User: The target is a winged helix-turn-helix domain-containing protein from Streptosporangiaceae.

Target sequence: MSVGLDYDETRPKWRQVYAHVKERIRSGELPPRSKVSEHRLVAEYGVVRDTVRKALRALREDGYVYTEHGIGSFVAEENAWPDD

Starting antibody Fv, numbered sequentially along each chain: VH: EVQLQESGPSLVKPSQTLSLTCSVTGDSITKGLWSWIRKFPGNKLEYMGYILEGGMTYYHPSLKSRISITRDTSKNQYYLQLNSVTTEDTATYYCASGSKRVWGAGTTVTVSS VL: DIVLTQSPATLSVTPGDSVSLSCRASQSIEIRFHWYQQKSHESPRLLIKYATTLESGIPSRFSGSGSGTDFTLSINSVETEDFGMYFCQQVNLPSTTFGGGTKLEIK

All structures and outcomes here are computed predictions, not laboratory measurements.

Heavy-chain M56, in CDR-H2, rests against target L5 and Q16. Does M56Q strengthen predicted binding?

Model: Yes, predicted binding strengthens. Glutamine hydrogen-bonds to target Q16, suggesting that an amide suits this polar neighbor, though contacts also shift elsewhere. This candidate becomes the best design so far.

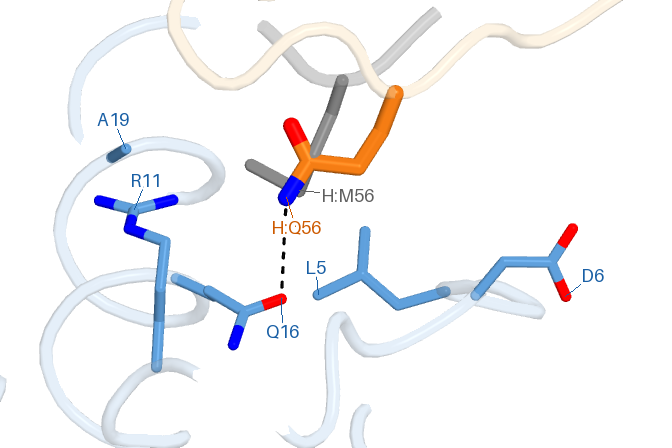
Heavy-chain M56Q near target L5 and Q16, with the old side chain gray, the new one orange and target residues blue. Only one of the repeated predictions is pictured each time, with dashes for its possible hydrogen bonds; the text goes by what most predictions agree on, which may be fewer bonds.

User: Light-chain R32, in CDR-L1, lies against target E29 and P31. With R32Y, would the binder be expected to hold more firmly?

Model: No, far less firmly, so R32 stays. No reliable bound structure emerges. A rigid, neutral ring may be a poor substitute for a flexible positive side chain beside acidic E29.

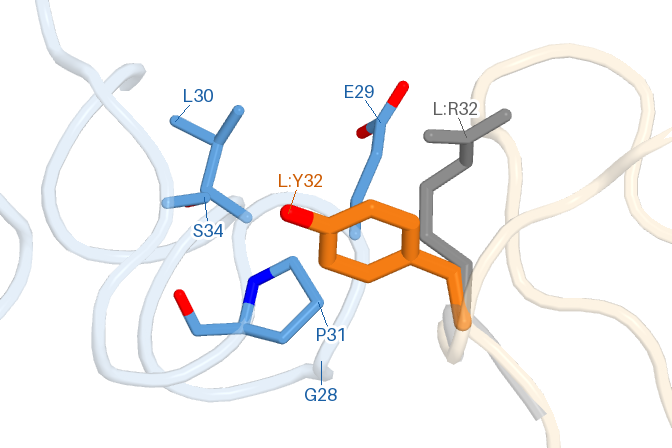
Light-chain R32Y, overlaid on the earlier design's pose, near target E29 and P31.

User: Light-chain L93, in CDR-L3, only grazes target S27 and E29. What's the predicted effect of L93I?

Model: Neutral. Isoleucine also brushes target E23 and R24, but these contacts are probably too faint to matter. L93 stays.

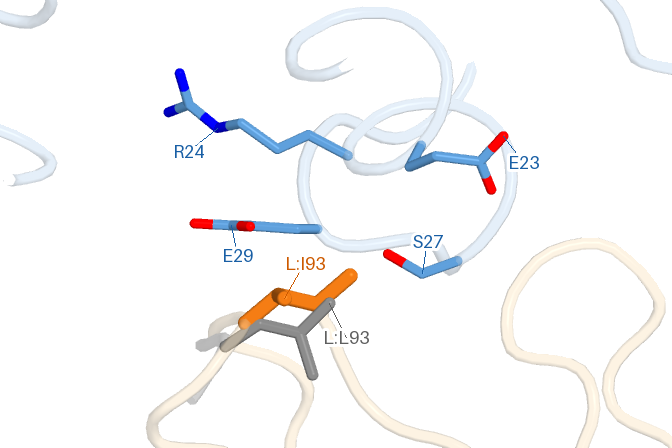
Light-chain L93I near target E23, R24, S27 and E29.

User: Light-chain V91, in CDR-L3, meets target S27, G28 and E29. Does V91P strengthen predicted binding?

Model: Yes, greatly. Proline sits against target S27 and G28, and its backbone hydrogen-bonds to S27. Its ring may steady the CDR where the target's helix turns into a loop. The edit joins the best design so far.

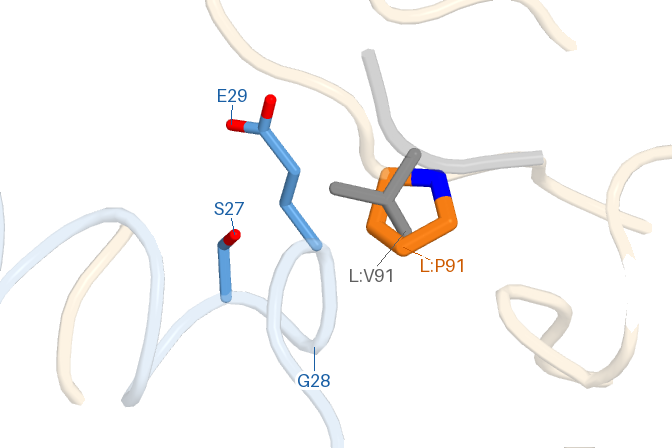
Light-chain V91P near target S27, G28 and E29.

User: Heavy-chain G32, in CDR-H1, skims target E23, while heavy-chain S99, in CDR-H3, hydrogen-bonds to E23 and R26. Would G32D+S99P give a firmer modelled hold?

Model: No, a far looser one, and neither is kept. Aspartate forms a salt bridge with target R26 but sits near like-charged E23. Proline contacts target S27 and loses both of serine's hydrogen bonds. Either edit could be responsible.

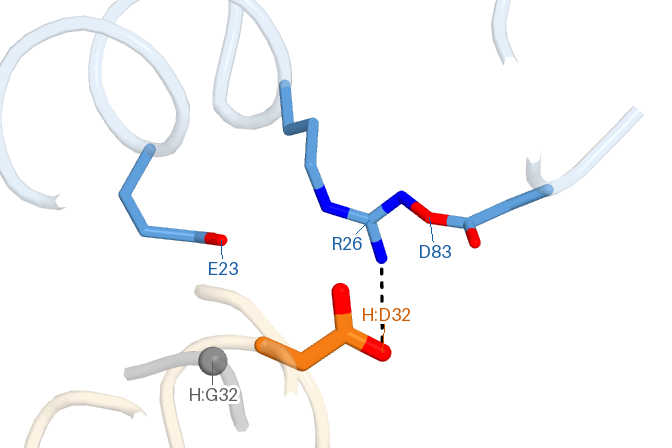
Heavy-chain G32D near target E23 and R26.

User: Light-chain K49, in the framework, forms a salt bridge with target E78. What's the predicted effect of K49H?

Model: Strongly negative, so K49 stays. Histidine hydrogen-bonds to E78, while the salt bridge and light-chain Y50's hydrogen bond to E78 disappear. The ring may disturb its neighbors, though the cause is uncertain.

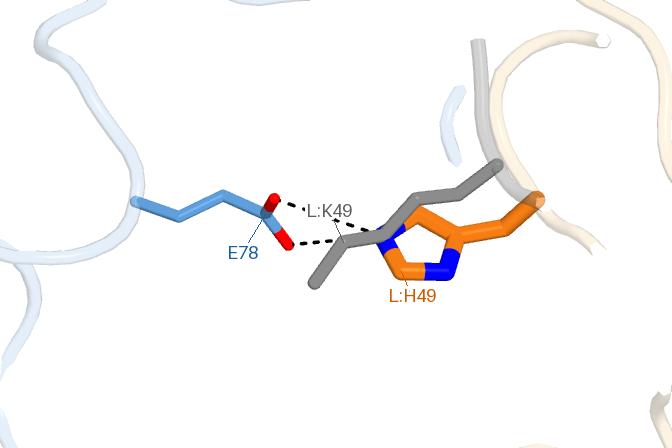
Light-chain K49H near target E78.

User: Light-chain R32 still touches target E29 and P31. Does R32N strengthen predicted binding?

Model: No, it gets much weaker, and R32 stays. Asparagine keeps both contacts and adds a hydrogen bond to E29's backbone, so the contacts don't explain the drop. Like tyrosine, it lacks arginine's charge, which may matter here.

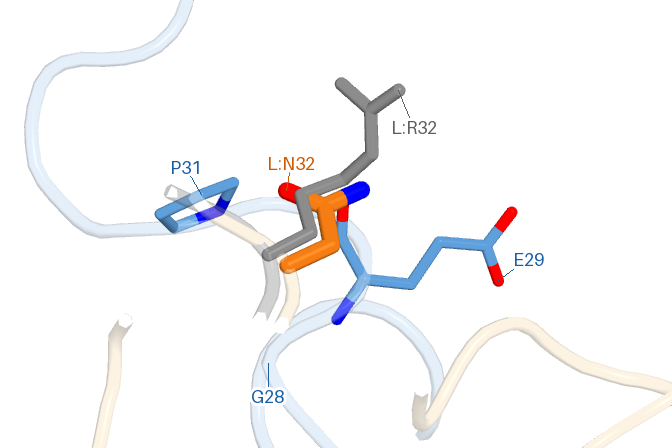
Light-chain R32N near target G28, E29 and P31.

User: Light-chain I31, in CDR-L1, leans on target P31. With I31W, would the binder be expected to hold more firmly?

Model: No, less firmly, so I31 stays. Tryptophan keeps the P31 contact and reaches target S34. Its bulk may fit this loop poorly, but the contacts show no clear cause.

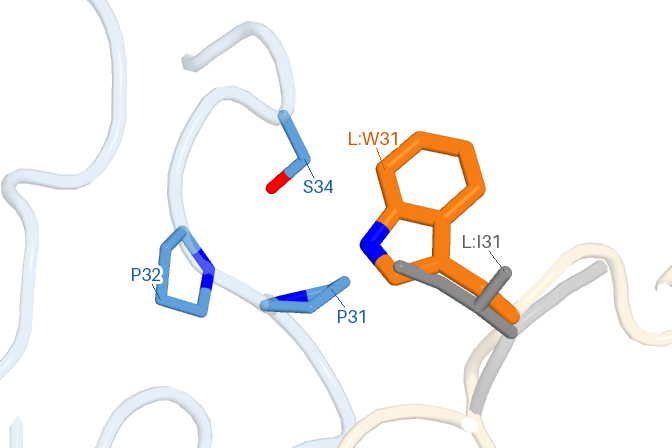
Light-chain I31W near target P31, P32 and S34.

User: In CDR-H2, heavy-chain Y50 hydrogen-bonds to target H20. Heavy-chain E53 touches target A19 and forms a salt bridge with K22, close to acidic E23. What's the predicted effect of Y50I+E53D?

Model: Strongly negative, and neither is kept. Isoleucine contacts target E23 but loses the H20 bond. The shorter aspartate keeps the salt bridge but leaves A19. Heavy-chain S99 also loses its bond to E23. Any of these losses could contribute.

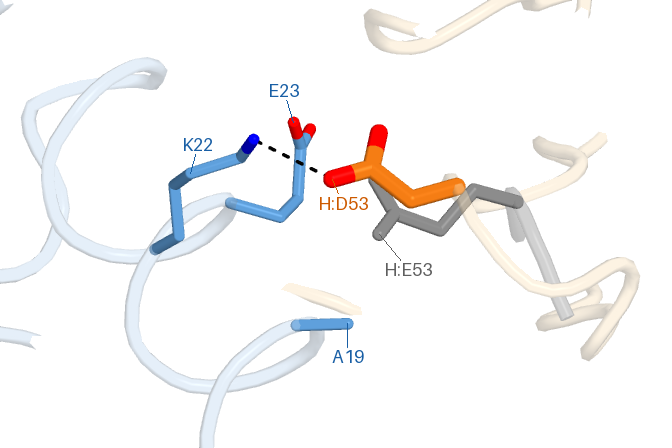
Heavy-chain E53D near target A19, K22 and E23.

User: Heavy-chain G98, in CDR-H3, has only faint contact with target E23, R26 and S27. Does G98Y strengthen predicted binding?

Model: No, it gets much weaker, so G98 stays. Tyrosine presses against E23 and S27 and hydrogen-bonds to S27, while heavy-chain S99 loses its backbone bond to R26. Accommodating the hydroxyl may shift the surrounding contacts.

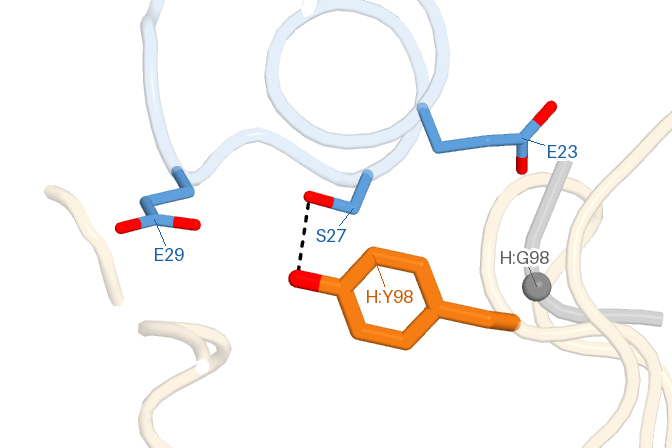
Heavy-chain G98Y near target E23, S27 and E29.

User: Heavy-chain S99 bonds to target E23 and R26, and light-chain I31 touches target P31. Would heavy-chain S99Q + light-chain I31L give a firmer modelled hold?

Model: No, a far looser one, and both are dropped. Glutamine keeps the backbone bond to R26 but loses E23, and leucine makes no consistent target contact. Either loss could account for the result.

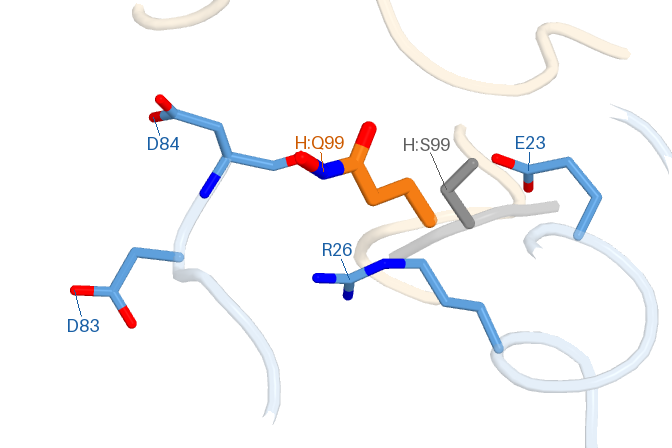
Heavy-chain S99Q near target E23 and R26.

User: Light-chain P91 sits against target S27 and G28, and heavy-chain S99 bonds to target E23 and R26. What's the predicted effect of heavy-chain S99N + light-chain P91Y?

Model: Strongly negative, and neither is kept. There is no dependable bound structure to interpret. Both edits enlarge residues lying close to the target, so crowding at either is plausible.

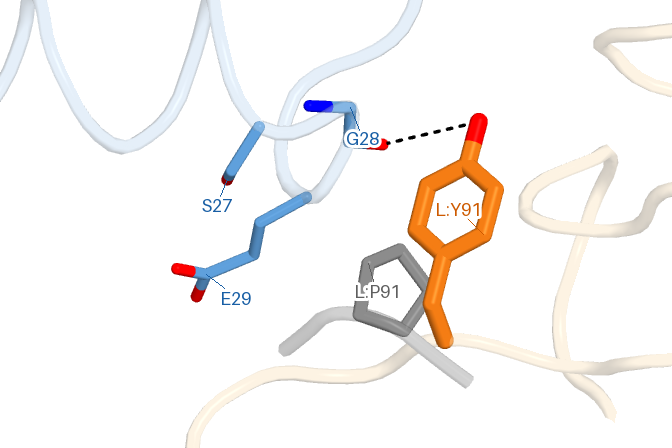
Light-chain P91Y near target S27, G28 and E29.

User: Heavy-chain L33, in CDR-H1, touches target E23. Light-chain Y50, in CDR-L2, covers target P31 and P32 and hydrogen-bonds to E78. Does heavy-chain L33F + light-chain Y50N strengthen predicted binding?

Model: No, it gets much weaker, and both are dropped. Phenylalanine adds contact with target S27, while asparagine merely brushes the proline loop and loses E78. Removing an aromatic ring from those prolines is a plausible cost, but the edits cannot be separated.

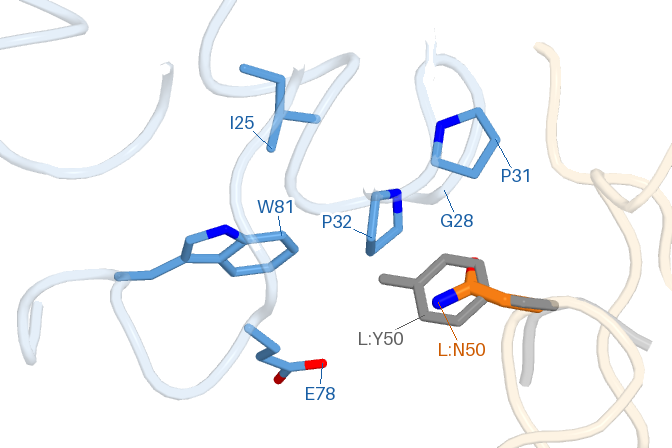
Light-chain Y50N near target P31, P32 and E78.

User: Heavy-chain G98 skims target E23, R26 and S27. Light-chain L93 now lies against target E23, R24 and S27, with a backbone bond to E29. Would heavy-chain G98F + light-chain L93I give a firmer modelled hold?

Model: Yes, a firmer one, and both join the best design so far. Phenylalanine only grazes R26 and S27, isoleucine keeps leucine's contacts, and heavy-chain K100 gains a salt bridge with target D84. Lacking tyrosine's hydroxyl, phenylalanine may settle CDR-H3 differently. L93I alone was neutral, but that was before V91P, so neither edit can take sole credit.

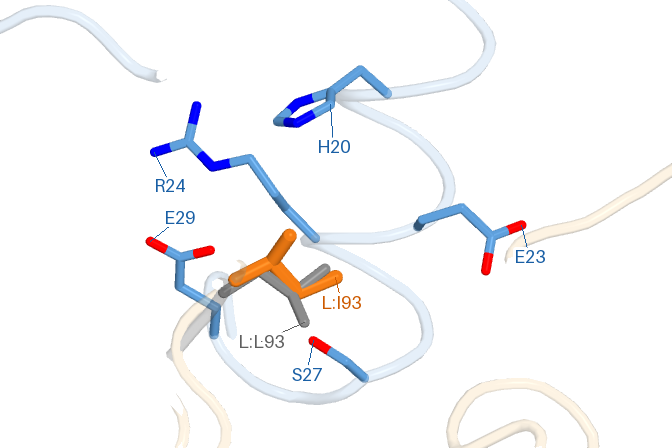
Light-chain L93I near target E23, R24, S27 and E29.

User: Light-chain K49 still forms its salt bridge with target E78. What's the predicted effect of K49V?

Model: Neutral, and K49 stays. Valine hardly reaches E78, so the salt bridge appears dispensable here, perhaps because heavy-chain R101 also pairs with E78. Histidine's penalty therefore probably reflects more than lost charge.

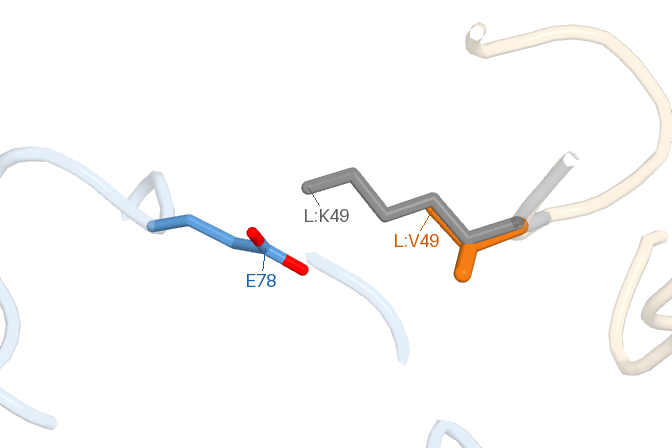
Light-chain K49V near target E78.

User: Light-chain I93 lies against target E23, R24 and S27, with a backbone bond to E29. Does I93M strengthen predicted binding?

Model: No, it gets weaker, so I93 stays. Methionine retains only the backbone bond, and light-chain P91 loses its hold on S27. A branched side chain, whether leucine or isoleucine, seems to fit this helix end better.

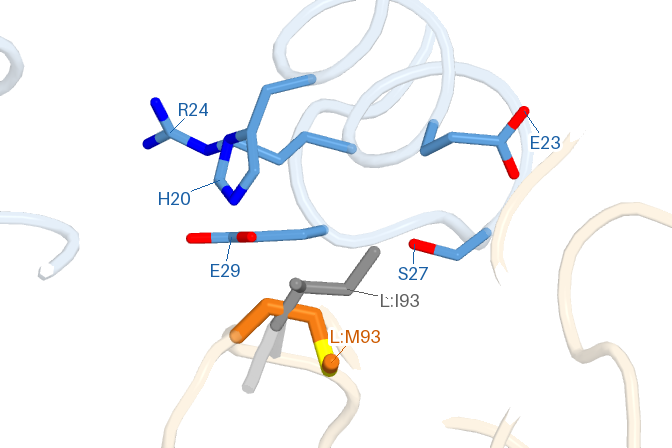
Light-chain I93M near target E23, R24, S27 and E29.

User: Light-chain N92, in CDR-L3, touches target E29. With N92K, would the binder be expected to hold more firmly?

Model: No, about as firmly as before, and N92 stays. Lysine touches E29 without forming a salt bridge, which may explain why the added charge brings no benefit.

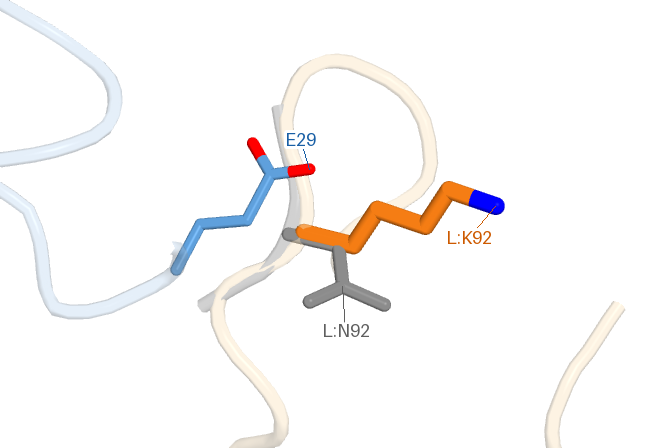
Light-chain N92K near target E29.

User: Which design is best overall, and what does this target want?

Model: The best carries heavy-chain M56Q+G98F and light-chain V91P+L93I. It is predicted to bind far better than the start, with a confidently modelled interface.

Final sequence: VH: EVQLQESGPSLVKPSQTLSLTCSVTGDSITKGLWSWIRKFPGNKLEYMGYILEGGQTYYHPSLKSRISITRDTSKNQYYLQLNSVTTEDTATYYCASFSKRVWGAGTTVTVSS VL: DIVLTQSPATLSVTPGDSVSLSCRASQSIEIRFHWYQQKSHESPRLLIKYATTLESGIPSRFSGSGSGTDFTLSINSVETEDFGMYFCQQPNIPSTTFGGGTKLEIK

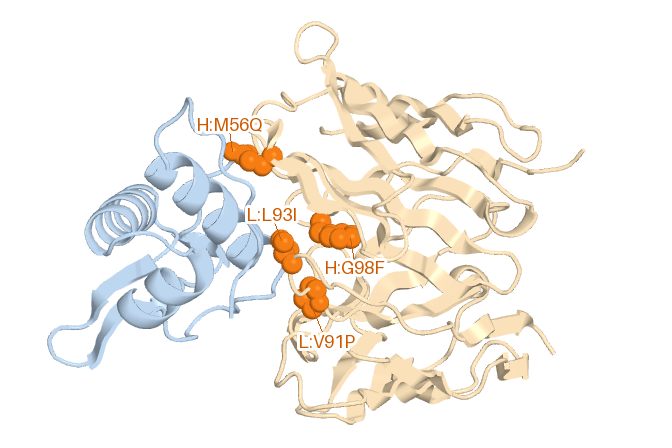
The final complex, with the target pale blue, the binder pale orange and side chains that differ from the start as orange spheres.

The predictions favor a binder that follows the target's helix from Q16 to S27 and covers the loop beyond. On the light chain, that means proline at 91 against target S27 and G28, a branched hydrophobic residue at 93, arginine at 32 beside target E29, and compact I31 against target P31. Light-chain 49 and 92 allow some variation.

On the heavy chain, they favor glutamine at 56 for target Q16 and, alongside light-chain I93, phenylalanine at 98. Heavy-chain S99, Y50 and E53 supply polar partners for target E23, H20 and K22, while light-chain Y50 spans the target's prolines and E78. These seem worth preserving, although they were only changed in paired edits.

The predictions disfavor tyrosine at heavy-chain 98 and, on the light chain, tryptophan at 31, tyrosine or asparagine at 32, histidine at 49 and methionine at 93. An extra contact is a poor guide by itself, since several candidates gain one and still lose predicted binding.